Q: A lone cysteine sits in a loop at the binding site of this target, the PTS sugar transporter subunit IIB from Actinomycetes. The binder is a nanobody, numbered sequentially along its chain.

Target: MKIITVCTMGIGTSILLKMNVEKVLDQLGLSGSVEASDLGSARGASQSADLIMTNAEMARALSDVAVPVAVVHNFMDTEEIARALREAARQ

Starting nanobody: QWQLVESGGGLVQAGGSLRLSCTASGFTYPILLMGWYRQTAGNEREWVAFINIDGRTVYADSVKGRFTISRDNAKNTVYLQMNSLKPEDTAVYYCAAVTERGEGDEQYWGQGTPVTVSS

Here is the predicted structure of the unmutated complex.
Amino acid sequence: MKIITVCTMGIGTSILLKMNVEKVLDQLGLSGSVEASDLGSARGASQSADLIMTNAEMARALSDVAVPVAVVHNFMDTEEIARALREAARQ
Amino acid sequence: QWQLVESGGGLVQAGGSLRLSCTASGFTYPILLMGWYRQTAGNEREWVAFINIDGRTVYADSVKGRFTISRDNAKNTVYLQMNSLKPEDTAVYYCAAVTERGEGDEQYWGQGTPVTVSS
Repeated sequence: MKIITVCTMGIGTSILLKMNVEKVLDQLGLSGSVEASDLGSARGASQSADLIMTNAEMARALSDVAVPVAVVHNFMDTEEIARALREAARQ
Repeated sequence: QWQLVESGGGLVQAGGSLRLSCTASGFTYPILLMGWYRQTAGNEREWVAFINIDGRTVYADSVKGRFTISRDNAKNTVYLQMNSLKPEDTAVYYCAAVTERGEGDEQYWGQGTPVTVSS
């Protein structure tokens, strides 16, 4: 599973989400790769990705991509991240 | 009032080393992640290395094995040890901090410290 993280305020917040998603994947025993991206690069990167994880604002900006987009409201909330990953797996 | 105070930049010969520091103060929200970006003239900033509150680190591929980020929690300071420097490492290096705020997307920047690596 290849996951792209996208955030509004620059690549640093995307990296924070990447690190927390990696932590949750480990906790759930799931394999996958997570790459942090900015909005400008996310559309191109989505062509080789299985999931985009982002905030509500960026999800609206990415509403036209074919890859599923999961919204995370608190990127420090590992339970929210786990729910978003499980929801994405059902689709 | 928040501050990110950088130091340690300068001119160094290729193959040499420099150590950058960045001290954070005055932040309202907890700092979750600190690290470094760099920017060459005419290009966008690129991330270099980050360390989180748990001590986990990430590095850009271009610096893995040469750069080491570390943190002194008591001083709210991060360090970037840059070894085996190359001319392509020449850039302005910016300290950055990420704090928790709602959706977790609040990032702050230092003033930058220039690093020049001569061949």

How do they meet?

A: The structures are modeled, so read every effect on binding as a prediction. Binder L32, L33, Y37, W47, F50, N52 and V58 cover a hydrophobic patch: target helix residues I11, I15, L16 and M19, plus loop residue M76. Binder D54 forms a salt bridge with target K23.

Q: F50Q+G104V in the binder: good idea or bad idea?

A: Bad idea; predicted binding drops. In CDR2, F50 rests on target I15, while G104 in CDR3 grazes target T13. The mutant cannot be placed reliably. Losing a ring against a greasy helix may be the cost, but neither mutation is isolated.

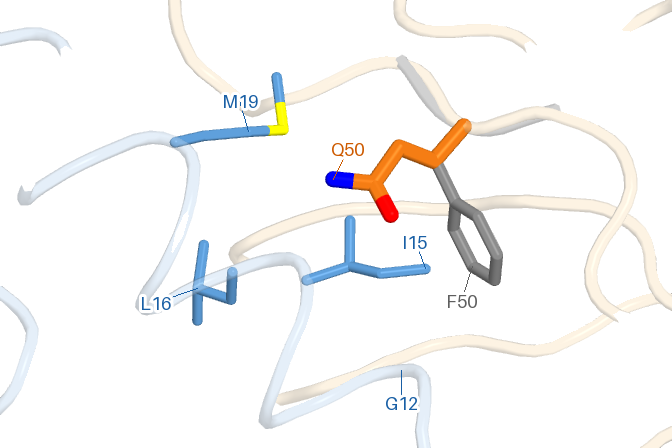
F50Q overlaid on the earlier pose near target I15 and L16, with the old side chain gray, the new orange and target residues blue. Only one of the repeated predictions is pictured each time, with dashes for its possible hydrogen bonds; the text counts only contacts that most of the models share.

Q: Is E103M+G104D a stronger binder than the best design so far?

A: No, it is predicted to be equivalent. Binder M103 gives up faint contacts with target N55 and H73, while D104 settles against target M9. Neither mutation is kept.

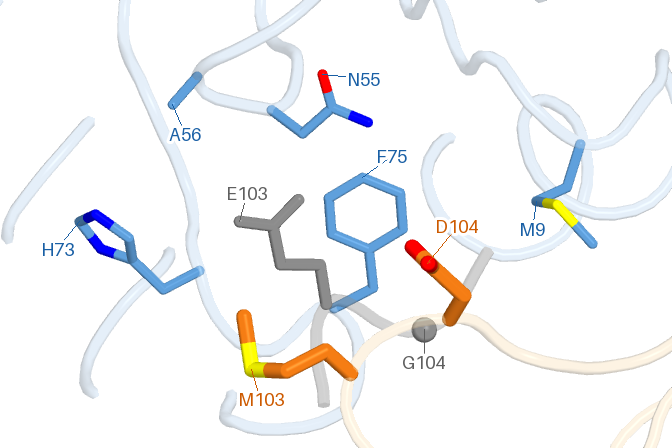
E103M+G104D near target M9, N55 and H73.

Q: Would G104R+Q107W hurt the binder's grip?

A: Yes, it is expected to weaken binding. The original CDR3 residues only skim target M9, G10 and T13. Two bulky replacements might crowd that stretch, though no dependable pose confirms it.

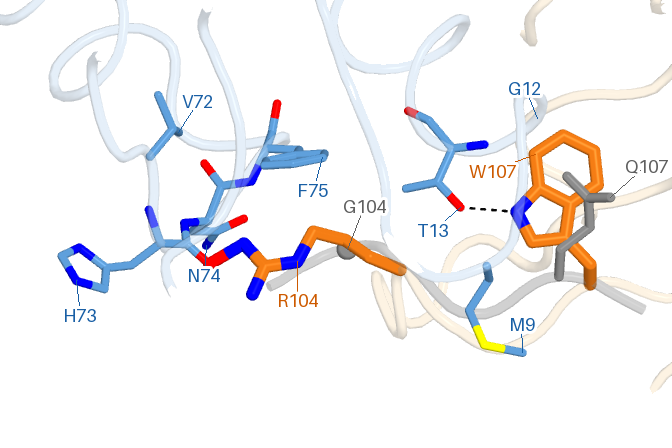
G104R+Q107W near target M9, T13 and H73.

Q: Is L32V+G102S+E106K harmful or helpful?

A: Neither, by prediction. In CDR1, the smaller V32 still reaches target L16 and M76. Binder S102 and K106 merely brush the target's loops, and the starting design stays.

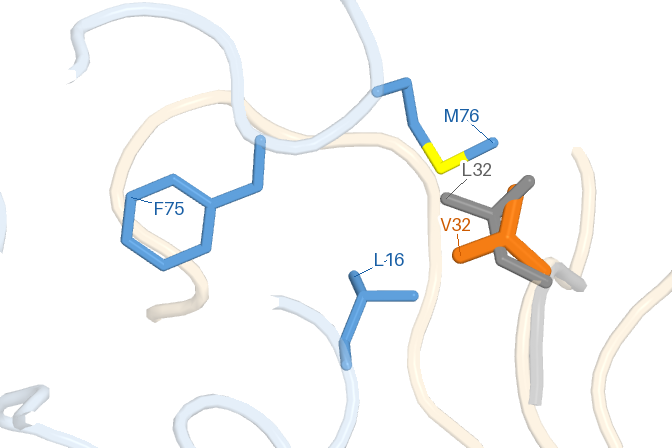
L32V beside target L16 and M76.

Q: Claim: F50H+D105I and the best design so far bind about equally. True or false?

A: False; the mutant is predicted to bind worse, and its placement is uncertain. Binder D105 has only a glancing contact with target T13 to lose. F50 again gives way to something more polar, which points tentatively to its packing on target I15.

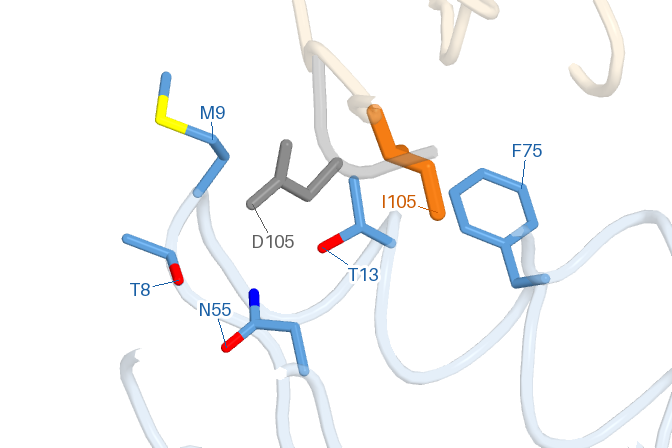
D105I overlaid on the earlier pose near target T13, N55 and F75.

Q: L33G+V98Q+E106Y: good idea or bad idea?

A: Bad idea; computed binding falls, with no clear pose. Glycine removes the binder side chain covering target L16 and M19, and Q98 puts a polar group where valine skims target G12, T13 and L16. Either could matter, as could the ring at binder position 106.

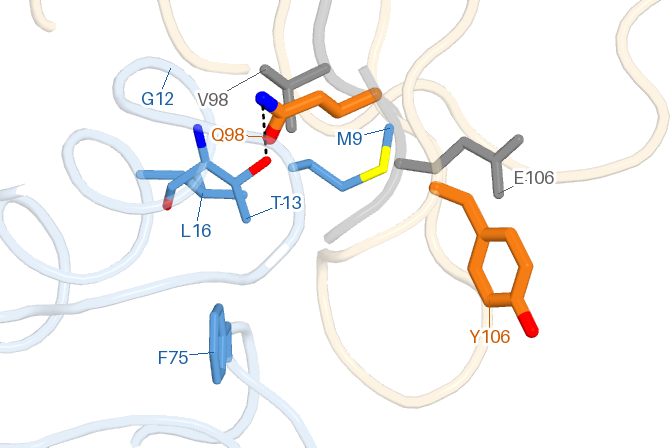
V98Q+E106Y near target M9, T13 and L16.

Q: Does G104W+Q107S bind more strongly than the best design so far?

A: No, the predictions are level. Binder W104 leans on target M9, while the shorter S107 loses light contact with target M9 and G10. The changes may offset each other, and neither carries forward.

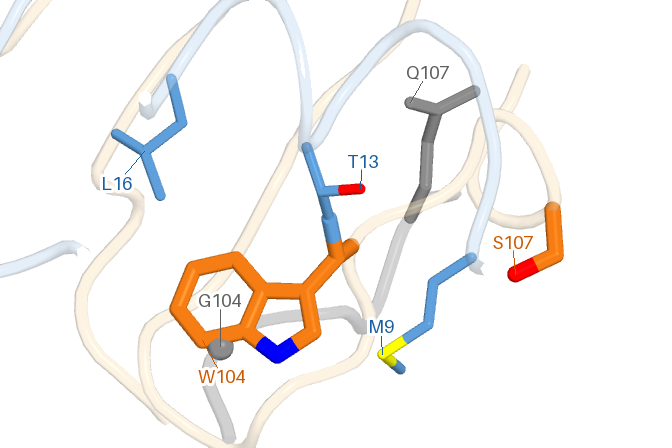
G104W+Q107S near target M9 and T13, with the old binder overlaid on the new pose.

Q: Would D54Y+V98S+G104V loosen the binder's hold?

A: Yes, predicted binding weakens. Tyrosine cannot keep the salt bridge to target K23, and serine offers less hydrophobic surface than V98 near target L16. These are inferences, since the mutant's contacts are unresolved.

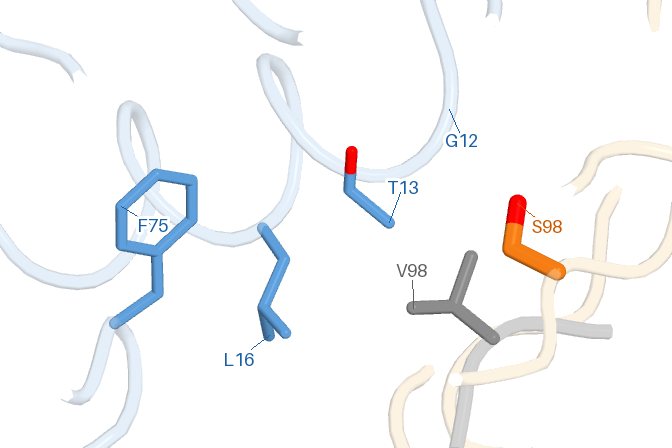
V98S near target G12, T13 and L16.

Q: Is L33Q+V98A+G104E harmful or helpful?

A: Harmful, the predictions suggest, and no convincing pose emerges. Binder position 33 turns polar beside target L16 and M19, position 98 shrinks and position 104 gains a charge. Poorer hydrophobic cover of the helix is a plausible cause.

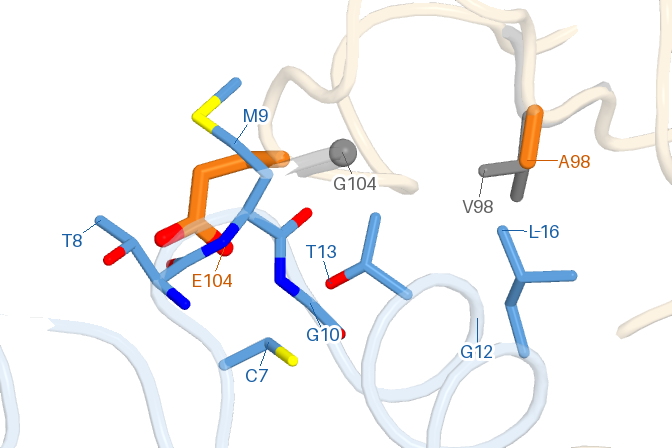
V98A+G104E overlaid on the earlier pose near target M9, T13 and L16.

Q: True or false: E100R+G102A binds about as well as the best design so far?

A: True, as modeled. In CDR3, R100 gains a hydrogen bond to target N74, while A102 makes no lasting contact. The new bond brings no evident benefit, so the starting design remains.

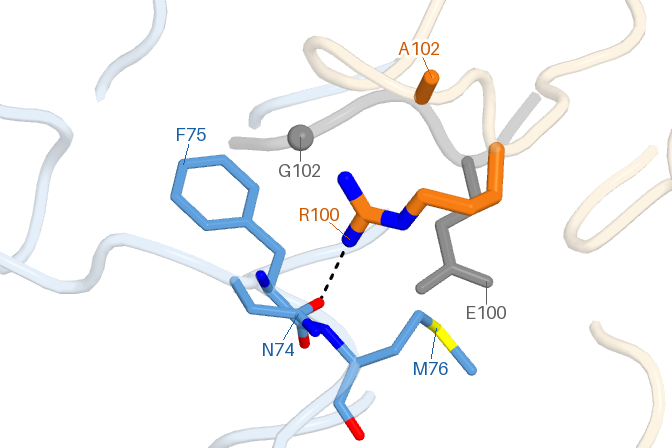
E100R+G102A near target N74, F75 and M76.

Q: L32D+E103R+G104D: good idea or bad idea?

A: Neither, really; predicted binding holds steady. Binder D32 still lies against target L16 and M76, and R103 has no stable partner. D104 hydrogen-bonds to target T8 and touches M9, but nears target E57, whose like charge may cancel the gain. Nothing is kept.

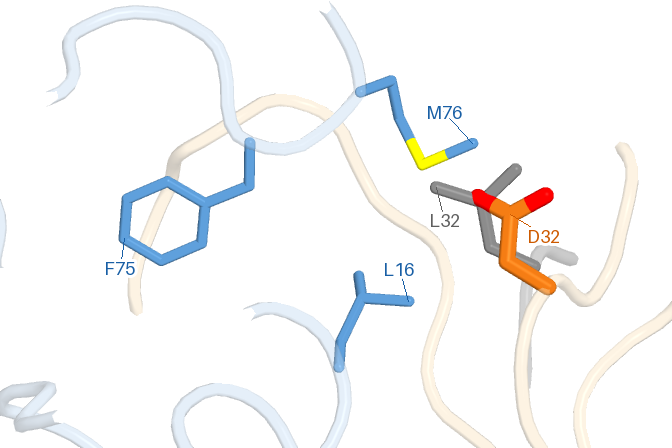
L32D beside target L16 and M76.

Q: Is V58F+Q107E a stronger binder than the best design so far?

A: Yes, it is predicted to be stronger, and both mutations carry forward. In CDR2, valine reaches only target M19, whereas F58 also meets I15 and K18. Binder E107 turns a faint contact into packing on target M9 and a hydrogen bond to the G12 backbone. A carboxylate plausibly suits the start of a helix, where backbone NH groups are exposed. The gain comes despite binder D54 losing its salt bridge.

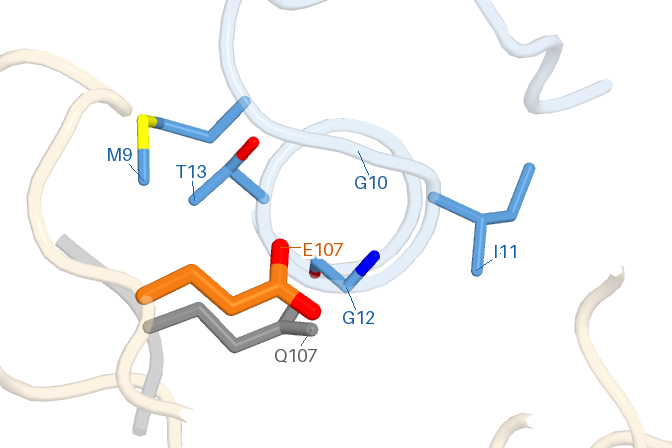
Q107E beside target M9, G10 and G12.

Q: Would D54E+E100Q+D105Q hurt the binder's grip?

A: No, it is predicted to improve it greatly, making this the best design so far. The longer E54 restores the salt bridge to target K23. Q100 goes from grazing target M76 to lying against N74 and F75, hydrogen-bonding to N74 and the F75 backbone.

Binder D105 sits near the like charge of target E57; neutral Q105 instead nestles against target C7, T13 and F75 and hydrogen-bonds to N55. Amides seem to suit these loops better than acids, though the three mutations share the credit.

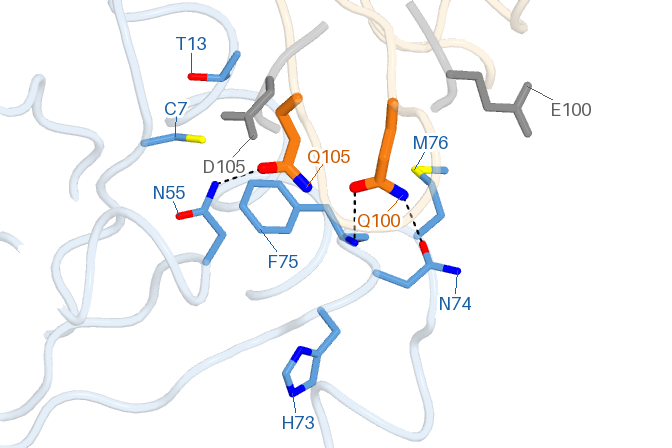
E100Q+D105Q among target C7, T13, N55, N74 and F75.

Q: Is L32R+I53F+G102R harmful or helpful?

A: Neither, as computed, so none is kept. Binder R32 retains target L16 and M76, F53 adds contact with M76, and R102 only brushes H73 and N74. Nearby hydrogen bonds rearrange without apparent profit.

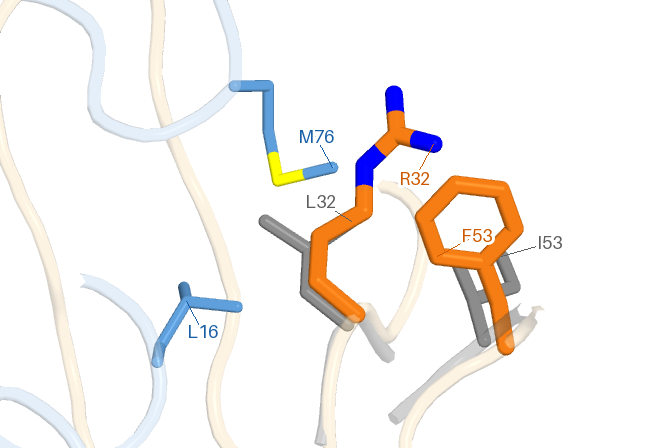
L32R+I53F beside target L16 and M76.

Q: Claim: F50N+Q100F and the best design so far bind about equally. True or false?

A: False; predicted binding is far worse, with no trustworthy pose. The binder loses the ring that covers target G12 and I15, along with the amide at target N74 and F75. Both losses could contribute.

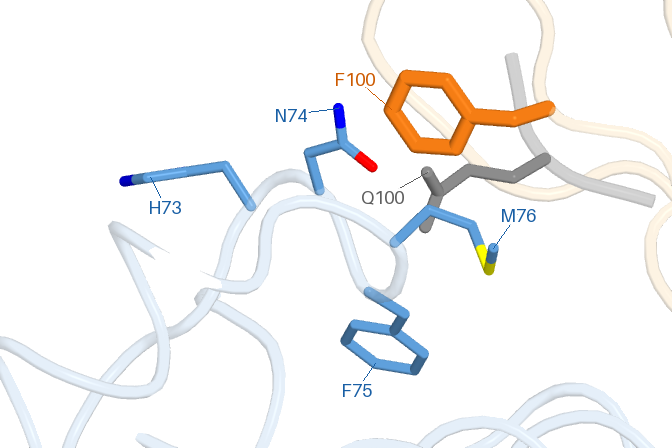
Q100F near target H73, N74, F75 and M76.

Q: V98Y+G102H: good idea or bad idea?

A: Bad idea; modeled binding drops sharply. Binder V98 now fits against target G12, T13 and L16, where tyrosine probably lacks room. Position 102 tolerates other replacements, making it the lesser suspect, but the mutant's geometry is too uncertain to settle this.

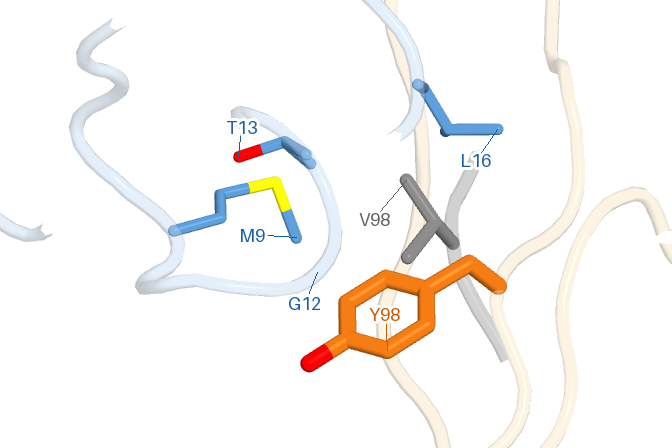
V98Y near target G12, T13 and L16.

Q: Is I53F+E54N+R56L a stronger binder than the best design so far?

A: No, it is predicted to be far weaker. Binder E54 and R56 pair with target K23 and E22, and R56 also rests on M19. None of the three new residues holds a target contact. Since I53F also appears in a neutral mutant, losing these charged CDR2 side chains is the likelier cause.

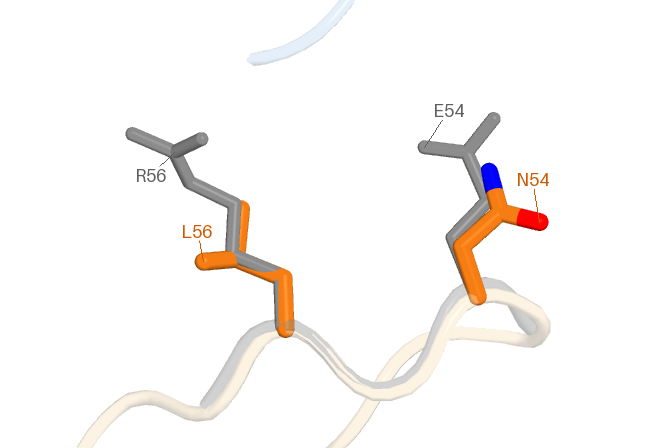
E54N+R56L with the old binder overlaid on the new pose and no target residue close enough to draw.

Q: Would L32P+F58V+R101M hurt the binder's grip?

A: No, it is expected to improve it, and all three are kept. P32 retains target L16 and M76, V58 trades target I15 and K18 for M19, and M101, like the arginine it replaces, has no steady partner. Elsewhere, binder Q105 gains a hydrogen bond to the target H73 backbone, while Q100 loses one to N74. These contacts do not clearly explain the gain; proline might stiffen CDR1.

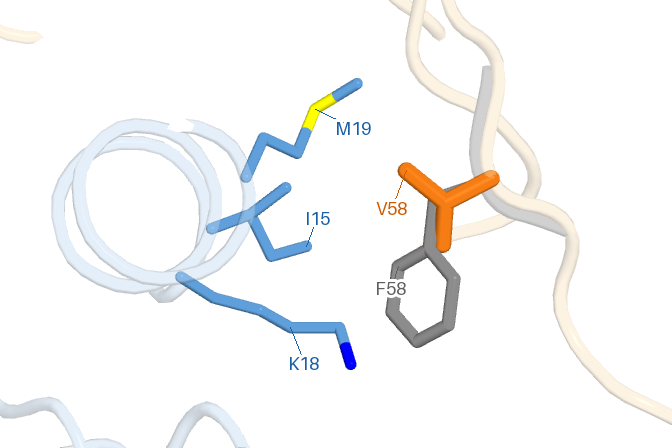
F58V near target I15, K18 and M19.

Q: Which design is best overall?

A: That one, with a confidently modeled interface and far better predicted binding than the start. It carries L32P+D54E+E100Q+R101M+D105Q+Q107E, with position 58 back to valine.

Final nanobody: QWQLVESGGGLVQAGGSLRLSCTASGFTYPIPLMGWYRQTAGNEREWVAFINIEGRTVYADSVKGRFTISRDNAKNTVYLQMNSLKPEDTAVYYCAAVTQMGEGQEEYWGQGTPVTVSS

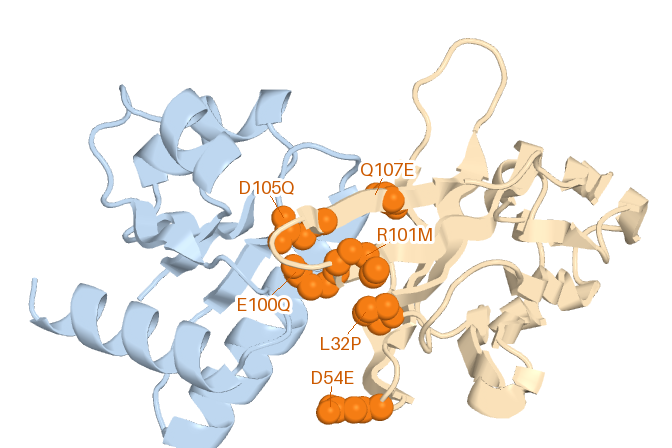
The final complex, with the target pale blue, the binder pale orange and side chains that differ from the start as orange spheres.

Q: What does this target want from a binder?

A: The predictions favor hydrophobic cover for the target helix from binder L33, Y37, W47, F50 and a compact V98. Around that core, they favor E54 reaching target K23 with R56 alongside, E107 at the target G12 backbone, and neutral glutamines at 100 and 105 hydrogen-bonding to the loops near the cysteine. Binder positions 32 and 102 accept varied side chains, and extra contacts from 104 bring no clear gain.

Although the evidence comes from combined mutations, the predictions argue against polar replacements for F50, glycine or glutamine at 33, resizing V98 or making it polar, and stripping the charges from positions 54 and 56.